# Nanobody substitutions against a putative restriction endonuclease domain

The target is a putative restriction endonuclease domain-containing protein from Cyanobacteriota.

Target sequence: MTQTLVPPPEAGSHLVLYGVSWEMYEQLLAIFAEHPTPRMNYYKGTLELMTPLPEHQTYSWTLGRLITALSEELEMEICGLKSTTWRSQPKAVGKEADECFYIQNEPAIRGKLKINLAVDPPPDLAIEIDTTHSSVNQMEIYAELAIPEVWRWQKGKLSLYCLTDTGYVESENSLAFGSFPVKELVRFMQLDSEKGENARLREFRQWVRSQLQR

Starting nanobody, numbered sequentially rather than by an antibody scheme: QVQLQESGGGLVQAGDSLRLSCAASGRTLSLNAMGWFRQAPGKEREFVAGIRSADDSTHYADFVKGRFTISRDNVKNTVYLQMNSLKPEDTAVYYCAAAKLYRPTFRPENMDYWGQGTQVTVSS

The two are predicted to dock like this:
């Protein structure tokens, strides 16, 4: 039996390579397409490879469920694409988000089997879970991809960033969800062993409905 | 699920000012933006001014040229349009509108809720 000459990276591992051409980045993406660990971010010749921690994936999943539930209660269509890799060769950037969504641009990509950023809009919202440090200019990658809104989860805090002419600016409110107090979602990110995930989501939906009735 | 009620229209002379109000009721936290459109007889409805819920940023049609100002009172869920230096060309029915989804531009087809309209008539 053929064995890996080097063992697979442990969870939380990360590697930064410099001087990586776009063509080499694309080749590495193709090589790892059948092996979706590690995740890759590319910024103008710098390539970061990382293996997510289990808690990192739990937080991204939970936040994704909360966003989905909120959109349902607000009667909004969305399309979630999880950790899809978003790339632009002209701008020499590539990013694998922790979660991403089409919201206002959902109609533009509805029914498409594949999305092509040469002709399709980028996602409207990207999620970043920072359980470890970040080594590349992740926000600059998102800015080059023209993602209007990025949410970052960092040590129990949810921060919202909206793209402006001069880059991302932290905001109290979401572009996608307007004046709805989305920063209150943090209460439902406190993963407690006494309540199941679905019970927590039912509480969240009740809270959303109470806000909409005010 | 959101109701919009305009007020403040009327007949004025060219050069006068007028303030329109739009009170929103119902599920107003679901709104992403509110704004004003107008429709003159035989014309299509056109954007006048808008304000976004996320950051209170304001947006104006080019023909406004600094004459109109949009503002919002979040406590009363009311949006105002202060119209100064009115011209006969401003004569129209003014509609309040609200949208659930973020859009980079304000267009009539992107609005989910409309008021009944208030007539503004500017005589020369």
């Amino acid at each position: 039996m053929t064995q890996t000459l080097v063992p697979p990276p442990e969870a939380g591992s990360h590697l930064v390579l410099y001087g990586v051409s776009w063509e080499m980045y694309e080749q590495l993406l193709a090589i790892f397409a059948e092996h979706p660990t590690p995740r890759m971010n590319y910024y103008k010749g710098t390539l970061e490879l990382m293996t997510p921690l289990p808690e990192h994936q739990t937080y991204s999943w939970t936040l994704g469920r909360l966003i989905t539930a909120l959109s349902e209660e607000l009667e909004m269509e969305i399309c979630g694409l999880k950790s899809t890799t978003w790339r632009s060769q002209p701008k020499a950037v590539g990013k694998e988000a922790d979660e991403c969504f089409y919201i206002q641009n959902e109609p533009a990509i509805r029914g498409k089997l594949k999305i092509n950023l040469a002709v399709d809009p980028p996602p409207d919202l990207a999620i970043e879970i920072d359980t470890t440090h970040s080594s590349v200019n992740q926000m600059e990658i998102y800015a080059e991809l023209a993602i209007p809104e990025v949410w970052r989860w960092q040590k129990g805090k949810l921060s919202l960033y909206c793209l402006t002419d001069t880059g991302y600016v932290e905001s109290e409110n979401s572009l996608a969800f307007g004046s709805f107090p989305v920063k209150e979602l943090v209460r439902f990110m406190q993963l407690d062993s006494e309540k199941g995930e679905n019970a927590r989501l039912r509480e969240f939906r009740q809270w959303v409905r109470s806000q909409l009735q005010r | 699920q959101v109701q919009l009620q305009e007020s403040g229209g009327g007949l004025v002379q060219a050069g006068d000012s007028l303030r329109l109000s739009c009170a929103a009721s119902g599920r107003t936290l679901s709104l992403n933006a509110m704004g004003w459109f107008r429709q003159a007889p035989g014309k299509e409805r056109e954007f006048v001014a808008g304000i976004r819920s996320a950051d209170d940023s304001t947006h104006y049609a080019d023909f406004v040229k600094g004459r109109f100002t949009i503002s919002r009172d979040n406590v009363k869920n009311t949006v105002y349009l202060q119209m100064n230096s009115l011209k006969p060309e401003d004569t129209a029915v003014y509609y309040c509108a609200a949208a659930k989804l973020y859009r980079p531009t304000f267009r009539p087809e992107n609005m989910d809720y409309w008021g009944q309209g208030t007539q503004v008539t500017v005589s020369s």

All structures and binding outcomes here are computed predictions, with no measured affinities behind them.

## L31G

The first mutant strips the side chain from Leu31 in the binder's CDR1, which only grazes the target's Gly178 and Ser179.

Predicted binding is much weaker, and the starting design remains the running best. The mutant cannot be placed reliably on the target. So little direct contact hardly explains the loss; the leucine may instead support the shape of CDR1, which a flexible glycine would loosen.

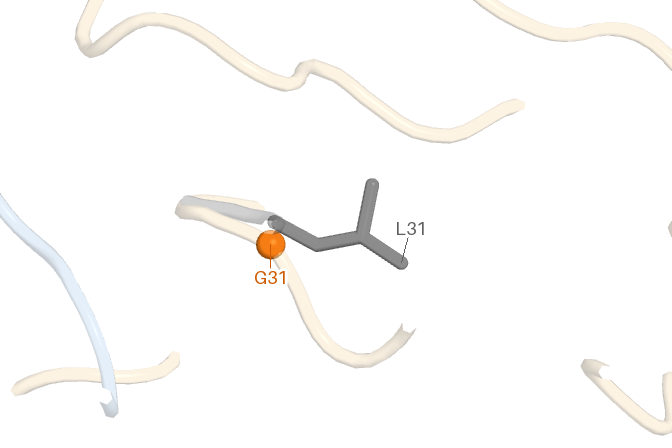
L31G laid onto the earlier design's pose, with the old residue gray and the new one orange; target residues, blue in these close-ups, are too distant to be drawn here. Each close-up shows one of several predicted models, with close polar atoms joined by dashes; the text follows the consensus of the predictions, so the two can differ.

## K100N

Asparagine replaces Lys100, a CDR3 residue that hydrogen-bonds to the backbone of the target's Glu75.

The result is far weaker predicted binding than the running best, so lysine stays. No convincing complex emerges. Asparagine can also donate a hydrogen bond, but it is probably too short to reach this target loop, and it lacks lysine's positive charge.

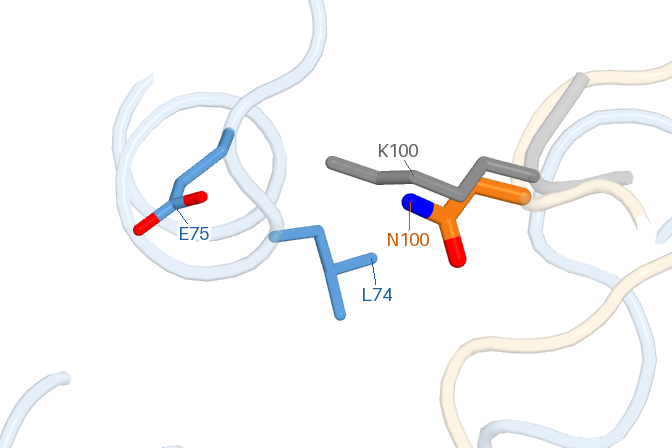
K100N superimposed on the earlier design's pose, beside target residues Leu74 and Glu75.

## S30I

Ser30 in CDR1, which lightly touches the target's helical residues Leu74 and Leu212, becomes isoleucine.

Predicted binding is stronger, and this mutant becomes the running best. Ile30 touches the same two leucines just as lightly, so the contacts do not account for the gain. A hydrophobic side chain may simply suit these nonpolar neighbors better than a hydroxyl does.

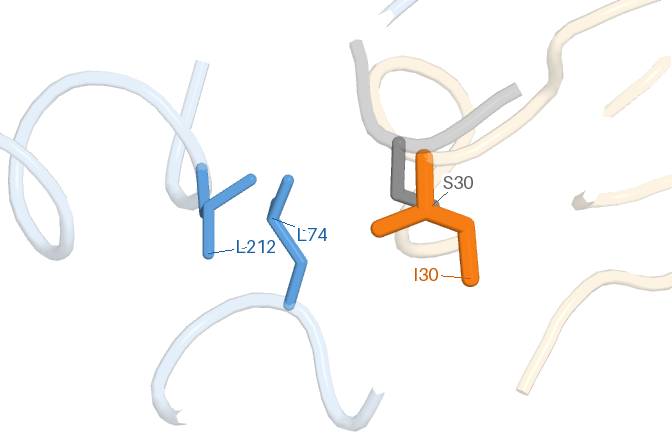
S30I with the target's Leu74 and Leu212.

## L29I

Leu29 in CDR1 rests against the target's Ser179, Phe180 and Gln211, where a loop lies beside a helix. This substitution swaps it for its isomer, isoleucine.

Binding is predicted to be much weaker, and Leu29 is retained. The mutant has no well-defined binding mode. Since size and hydrophobicity hardly change, shape is the likely cause: isoleucine branches closer to the backbone and may not fit where leucine does.

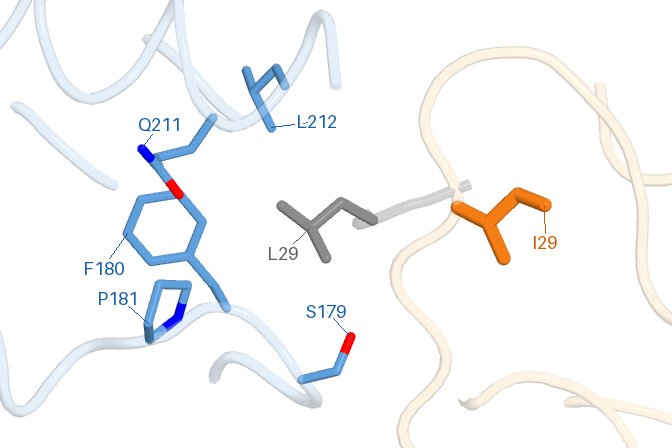
L29I among target residues Ser179, Phe180, Pro181, Gln211 and Leu212.

## S53A, K100R and T105E

Three binder residues change together. Ser53 in CDR2, lying against the target's Gly178, becomes alanine. Lys100, bonded to the backbone of the target's Glu75, becomes arginine. Thr105 in CDR3, which has no persistent target contact, becomes glutamate.

Together they give stronger predicted binding, and all three enter the running best. Ala53 sits against the target's Gly178 and Ser179, and its backbone hydrogen-bonds to Asn173, a partner that the binder's Ala54 loses. Arg100 bonds to the backbone of the target's Leu74, while Glu105 finds no lasting partner.

CDR1 also gains main-chain hydrogen bonds, from Leu29 to the target's Phe180 and from Leu31 to its Ser179. A smaller residue at 53 may let the binder settle closer to this loop, but the gain cannot be assigned to any one substitution.

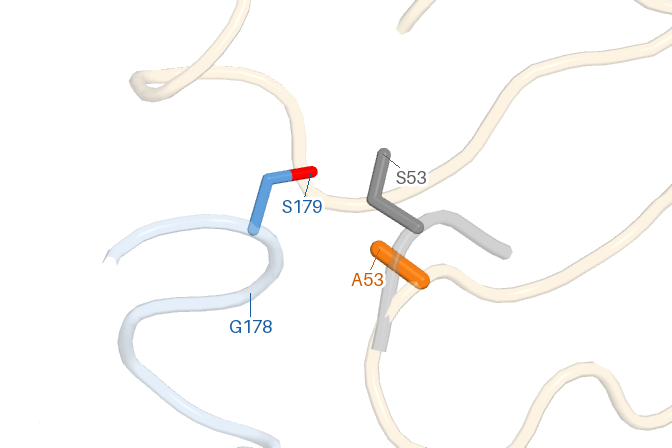
S53A next to the target's Gly178 and Ser179.

## A53S, A54F and R100K

This mutant restores serine at 53 and lysine at 100, and puts phenylalanine at 54 in CDR2. In the running best, Ala53 contacts the target's Asn173, Gly178 and Ser179, the Ala54 backbone bonds to the target's Ser171, and Arg100 bonds to the target backbone at Leu74.

Predicted binding is essentially unchanged, so none of the three is carried forward. Phe54 spreads over the target's Cys162, Asn173, Ser174 and Leu175, with a backbone hydrogen bond to Asn173. Ser53 keeps the packing at its position and hydrogen-bonds to the target's Ser179. Lys100 returns to the backbone of the target's Glu75, whose side chain gains a salt bridge with the binder's Arg27. There appears to be room for a large residue at 54, although any benefit could be masked by the two reversions.

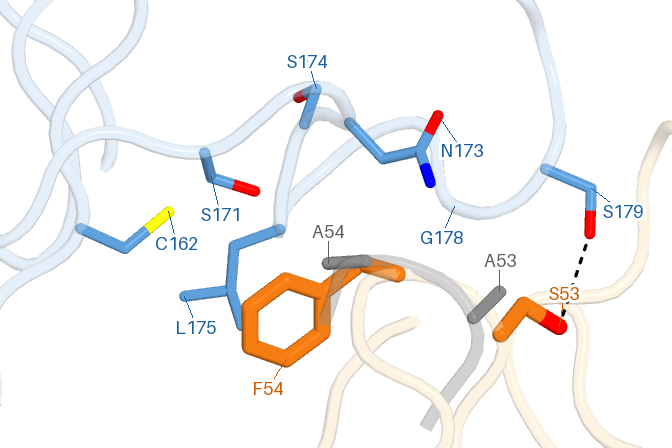
A54F and A53S with target residues Cys162, Ser171, Asn173, Ser174, Leu175, Gly178 and Ser179.

## A54R

Here Ala54 alone changes, to arginine. The alanine lies against the target's Asn173 and Leu175 and bonds through its backbone to Ser171.

With stronger predicted binding, this mutant takes over as the running best. Arg54 covers the target's Cys162, Asn173, Ser174 and Leu175, hydrogen-bonds to Ser171, and makes a backbone bond to Asn173. Arginine plausibly suits this partly polar patch because it combines a long stem for packing with a tip that donates hydrogen bonds.

The rest of the interface shifts too. The target's Glu75 gains a hydrogen bond from framework Gln1 and a salt bridge from the binder's Arg27. Meanwhile, CDR1 loses its backbone-to-backbone bonds with the target's Ser179 and Phe180, and Leu29 no longer leans on Ser179.

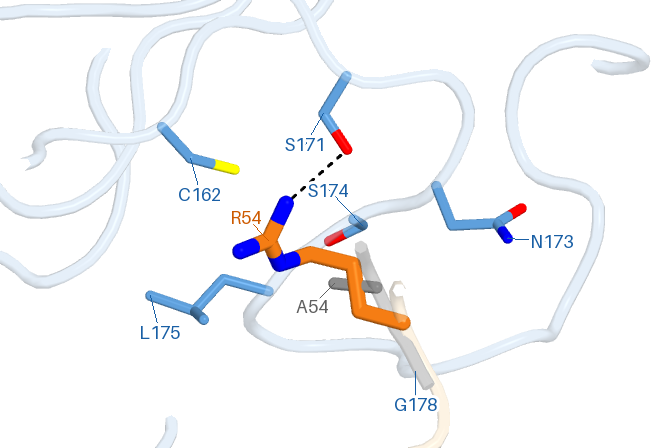
A54R with the target's Cys162, Ser171, Asn173, Ser174, Leu175 and Gly178.

## N32H, Y102T and R103Y

Asn32 in CDR1, which hydrogen-bonds to the target backbone at Leu175 and Ala176, becomes histidine. In CDR3, threonine replaces Tyr102, which lies on the target's Gln104 and Leu175, and tyrosine replaces Arg103, which rests on Gln104 and bonds to its backbone.

Predicted binding is far weaker, and the set is dropped. No dependable complex is obtained. The substitutions probably disturb both hydrogen bonding and aromatic packing, but this mutant cannot separate their effects.

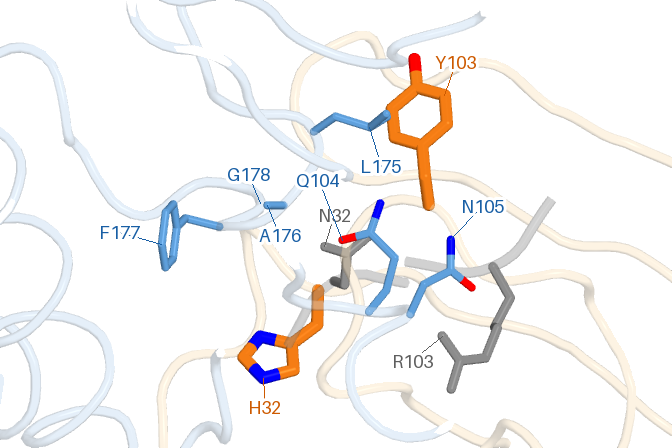
R103Y and N32H laid onto the earlier design's pose, near target residues Gln104, Asn105 and Leu175 through Gly178.

## Y102T

The threonine substitution now comes alone, removing the Tyr102 ring that contacts the target's Gln104 and Leu175.

This mutant's predicted binding is much weaker than that of the running best, which keeps its tyrosine. Its position on the target is unresolved. A short, branched threonine probably cannot span the surface that the ring covers. This substitution could be enough to explain the preceding result, leaving the effects of N32H and R103Y unknown.

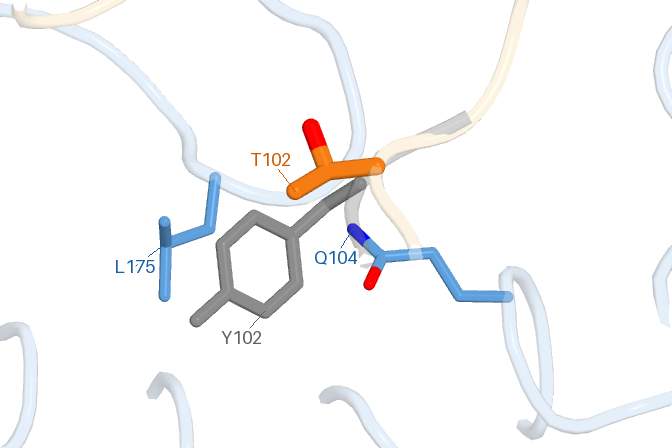
Y102T beside the target's Gln104 and Leu175.

## L29N, A53L and Y102M

Each CDR receives a substitution. Leu29, now against the target's Phe180 and Gln211, becomes asparagine. Ala53, against the target's Gly178, becomes leucine, and Tyr102, on the target's Gln104 and Leu175, becomes methionine.

The combination is predicted to bind far more weakly and is not kept. It yields no trustworthy interface to inspect. Asparagine brings polarity to a packing site, leucine may crowd the target loop, and methionine lacks a ring; any of these could contribute.

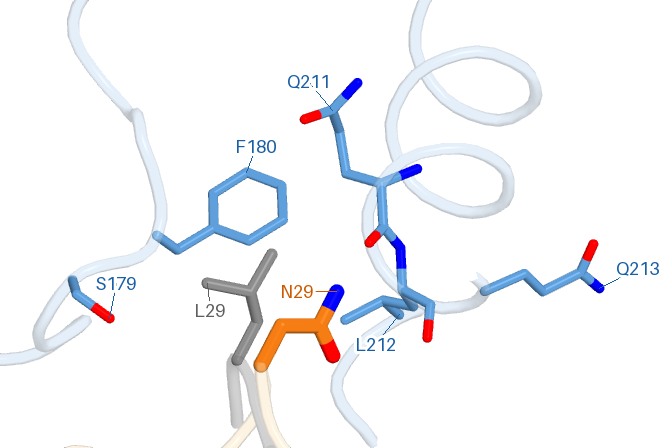
L29N overlaid on the earlier design's pose, with target residues Ser179, Phe180, Gln211, Leu212 and Gln213.

## L31M

Methionine takes the place of the binder's Leu31, which still only brushes the target's Gly178 and Ser179.

Much weaker predicted binding follows, so leucine stays. Met31 makes no consistent contact with the target, and the salt bridge between the binder's Arg27 and the target's Glu75 disappears. These changes seem small for so large a loss. Taken with L31G, the result suggests that leucine's particular shape helps organize CDR1, and that hydrophobicity alone is not enough.

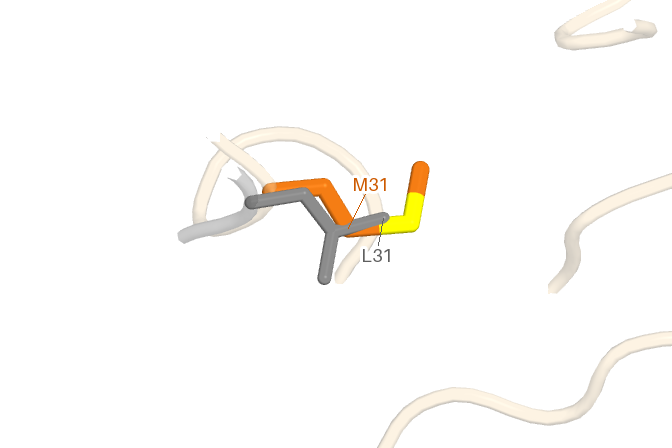
L31M with the old binder laid onto the new pose and no target residue near enough to draw.

## L29F, R54W and Y102F

This mutant puts phenylalanine at binder positions 29 and 102 and tryptophan at 54. Beforehand, Leu29 touches the target's Phe180 and Gln211, Arg54 engages its Cys162, Ser171 and Asn173 through Leu175, and Tyr102 lies on its Gln104 and Leu175.

Predicted binding is much weaker, leaving the running best as it is. The mutant finds no clear docking arrangement. Extra bulk at 29, the loss of arginine's polar tip and the removal of the tyrosine hydroxyl are all possible causes, so whether Phe102 alone would be tolerated remains open.

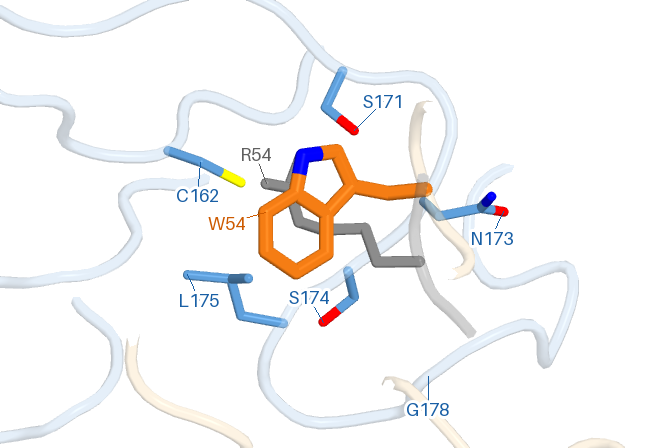
R54W among target residues Cys162, Ser171, Asn173, Ser174, Leu175 and Gly178.

## Y102M

Tyr102, the CDR3 ring on the target's Gln104 and Leu175, changes to methionine with no accompanying substitution.

The prediction is for far weaker binding, and the mutant is set aside. No reliable contacts can be assigned. Methionine is longer and more hydrophobic than threonine, but its flexible chain apparently cannot stand in for tyrosine's broad, flat side chain.

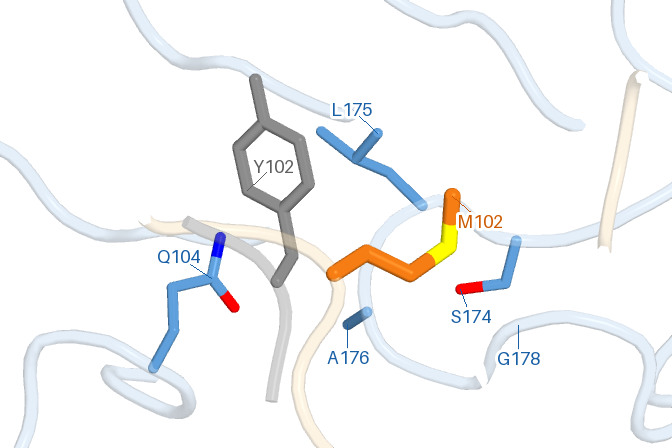
Y102M placed on the earlier design's pose, with the target's Gln104, Ser174, Leu175, Ala176 and Gly178.

## Y102I

Isoleucine, a compact hydrophobic residue, replaces the binder's Tyr102 at its contact with the target's Gln104 and Leu175.

Against the running best, predicted binding is much weaker, and Tyr102 remains. The bound orientation is uncertain. Threonine, methionine and isoleucine all give the same result, which suggests that this site needs the aromatic ring, its hydroxyl, or both.

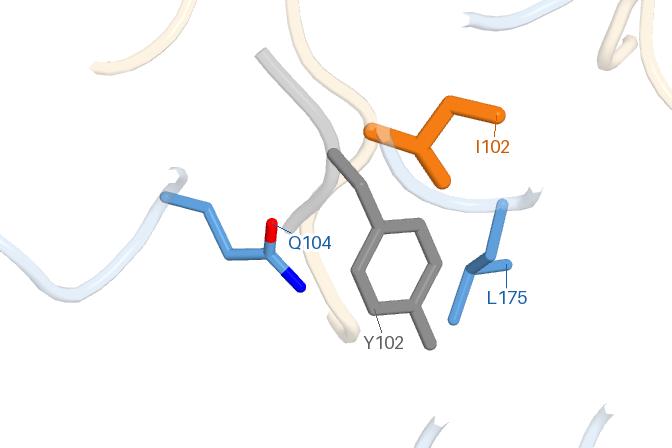
Y102I superimposed on the earlier design's pose, beside target residues Gln104 and Leu175.

## L29Y

The binder's Leu29, nestled against the target's Phe180 and Gln211, becomes tyrosine.

Predicted binding comes out far weaker, so the substitution is discarded. No credible complex forms in the prediction. Tyrosine may be too large for the space between the target's loop and helix. Because isoleucine also fares poorly here, a close fit to leucine's shape is the simplest explanation for both.

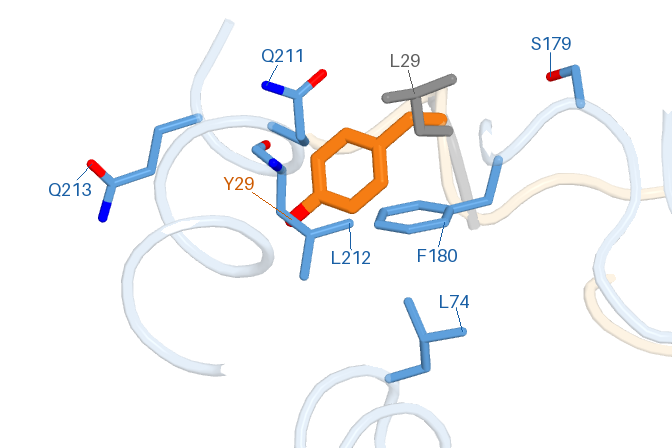
L29Y laid onto the earlier design's pose, among the target's Leu74, Ser179, Phe180, Gln211, Leu212 and Gln213.

## R27K

Lysine replaces Arg27 in CDR1. The arginine hydrogen-bonds to the backbone of the target's Glu73, forms a salt bridge with its Glu75 and lies along its Leu212.

Predicted binding stays about the same, and the running best keeps arginine. Lys27 merely skims Leu212, without the hydrogen bond or salt bridge, and the binder's Gln1 also loses its bond to Glu75. These interactions apparently contribute little, perhaps because water competes well for such polar groups.

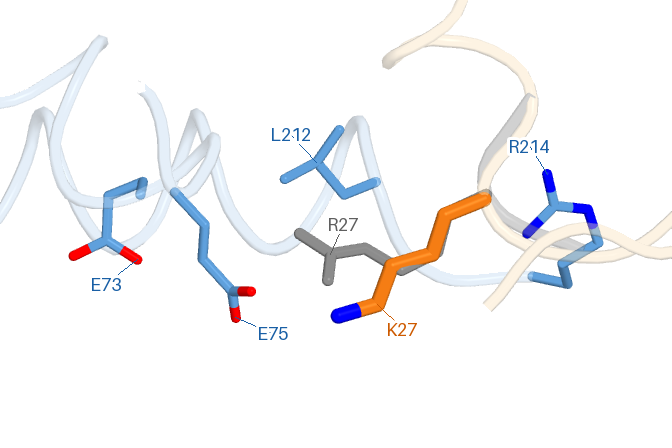
R27K with target residues Glu73, Glu75, Leu212 and Arg214.

## The design with S30I, S53A, A54R, K100R and T105E

The best design overall is the one reached with A54R, which also carries S30I, S53A, K100R and T105E. Its modelled interface is well defined, and its predicted binding is much stronger than that of the starting nanobody.

Final sequence: QVQLQESGGGLVQAGDSLRLSCAASGRTLILNAMGWFRQAPGKEREFVAGIRARDDSTHYADFVKGRFTISRDNVKNTVYLQMNSLKPEDTAVYYCAAARLYRPEFRPENMDYWGQGTQVTVSS

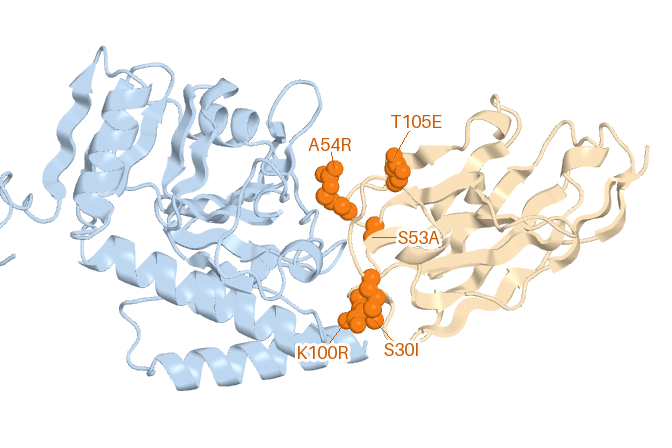
The whole final complex, with the target pale blue, the binder pale orange and the side chains that differ from the start shown as orange spheres.

## What this target wants from a binder

The predictions favor a binder that combines closely fitted packing with hydrogen bonds to the target's backbone, mostly in loops. The clearest preferences are for Leu29 against the target's Phe180 and Gln211, Tyr102 against its Gln104 and Leu175, and Leu31, which probably supports CDR1.

In CDR2, they favor arginine at 54, long enough to cover the target's Cys162 and Asn173 through Leu175 while bonding to Ser171. In CDR1, hydrophobic isoleucine is preferred to serine at 30. A small residue at 53 and a long, positive one at 100 also fit, with Arg100 reaching the target backbone at Leu74 and Glu75 in the final model. The separate benefits of Ala53, Arg100 and Glu105 remain unresolved.

The binder's Asn32 and Arg103 supply further hydrogen bonds to the target backbone and are reasonable to keep, although neither is tested alone. Position 27 is more forgiving, accepting lysine as well as arginine.

The predictions argue against isoleucine or tyrosine at 29, glycine or methionine at 31, a short asparagine at 100, and nonaromatic replacements at 102. At the two CDR1 leucines, even a conservative substitution can make predicted binding much weaker.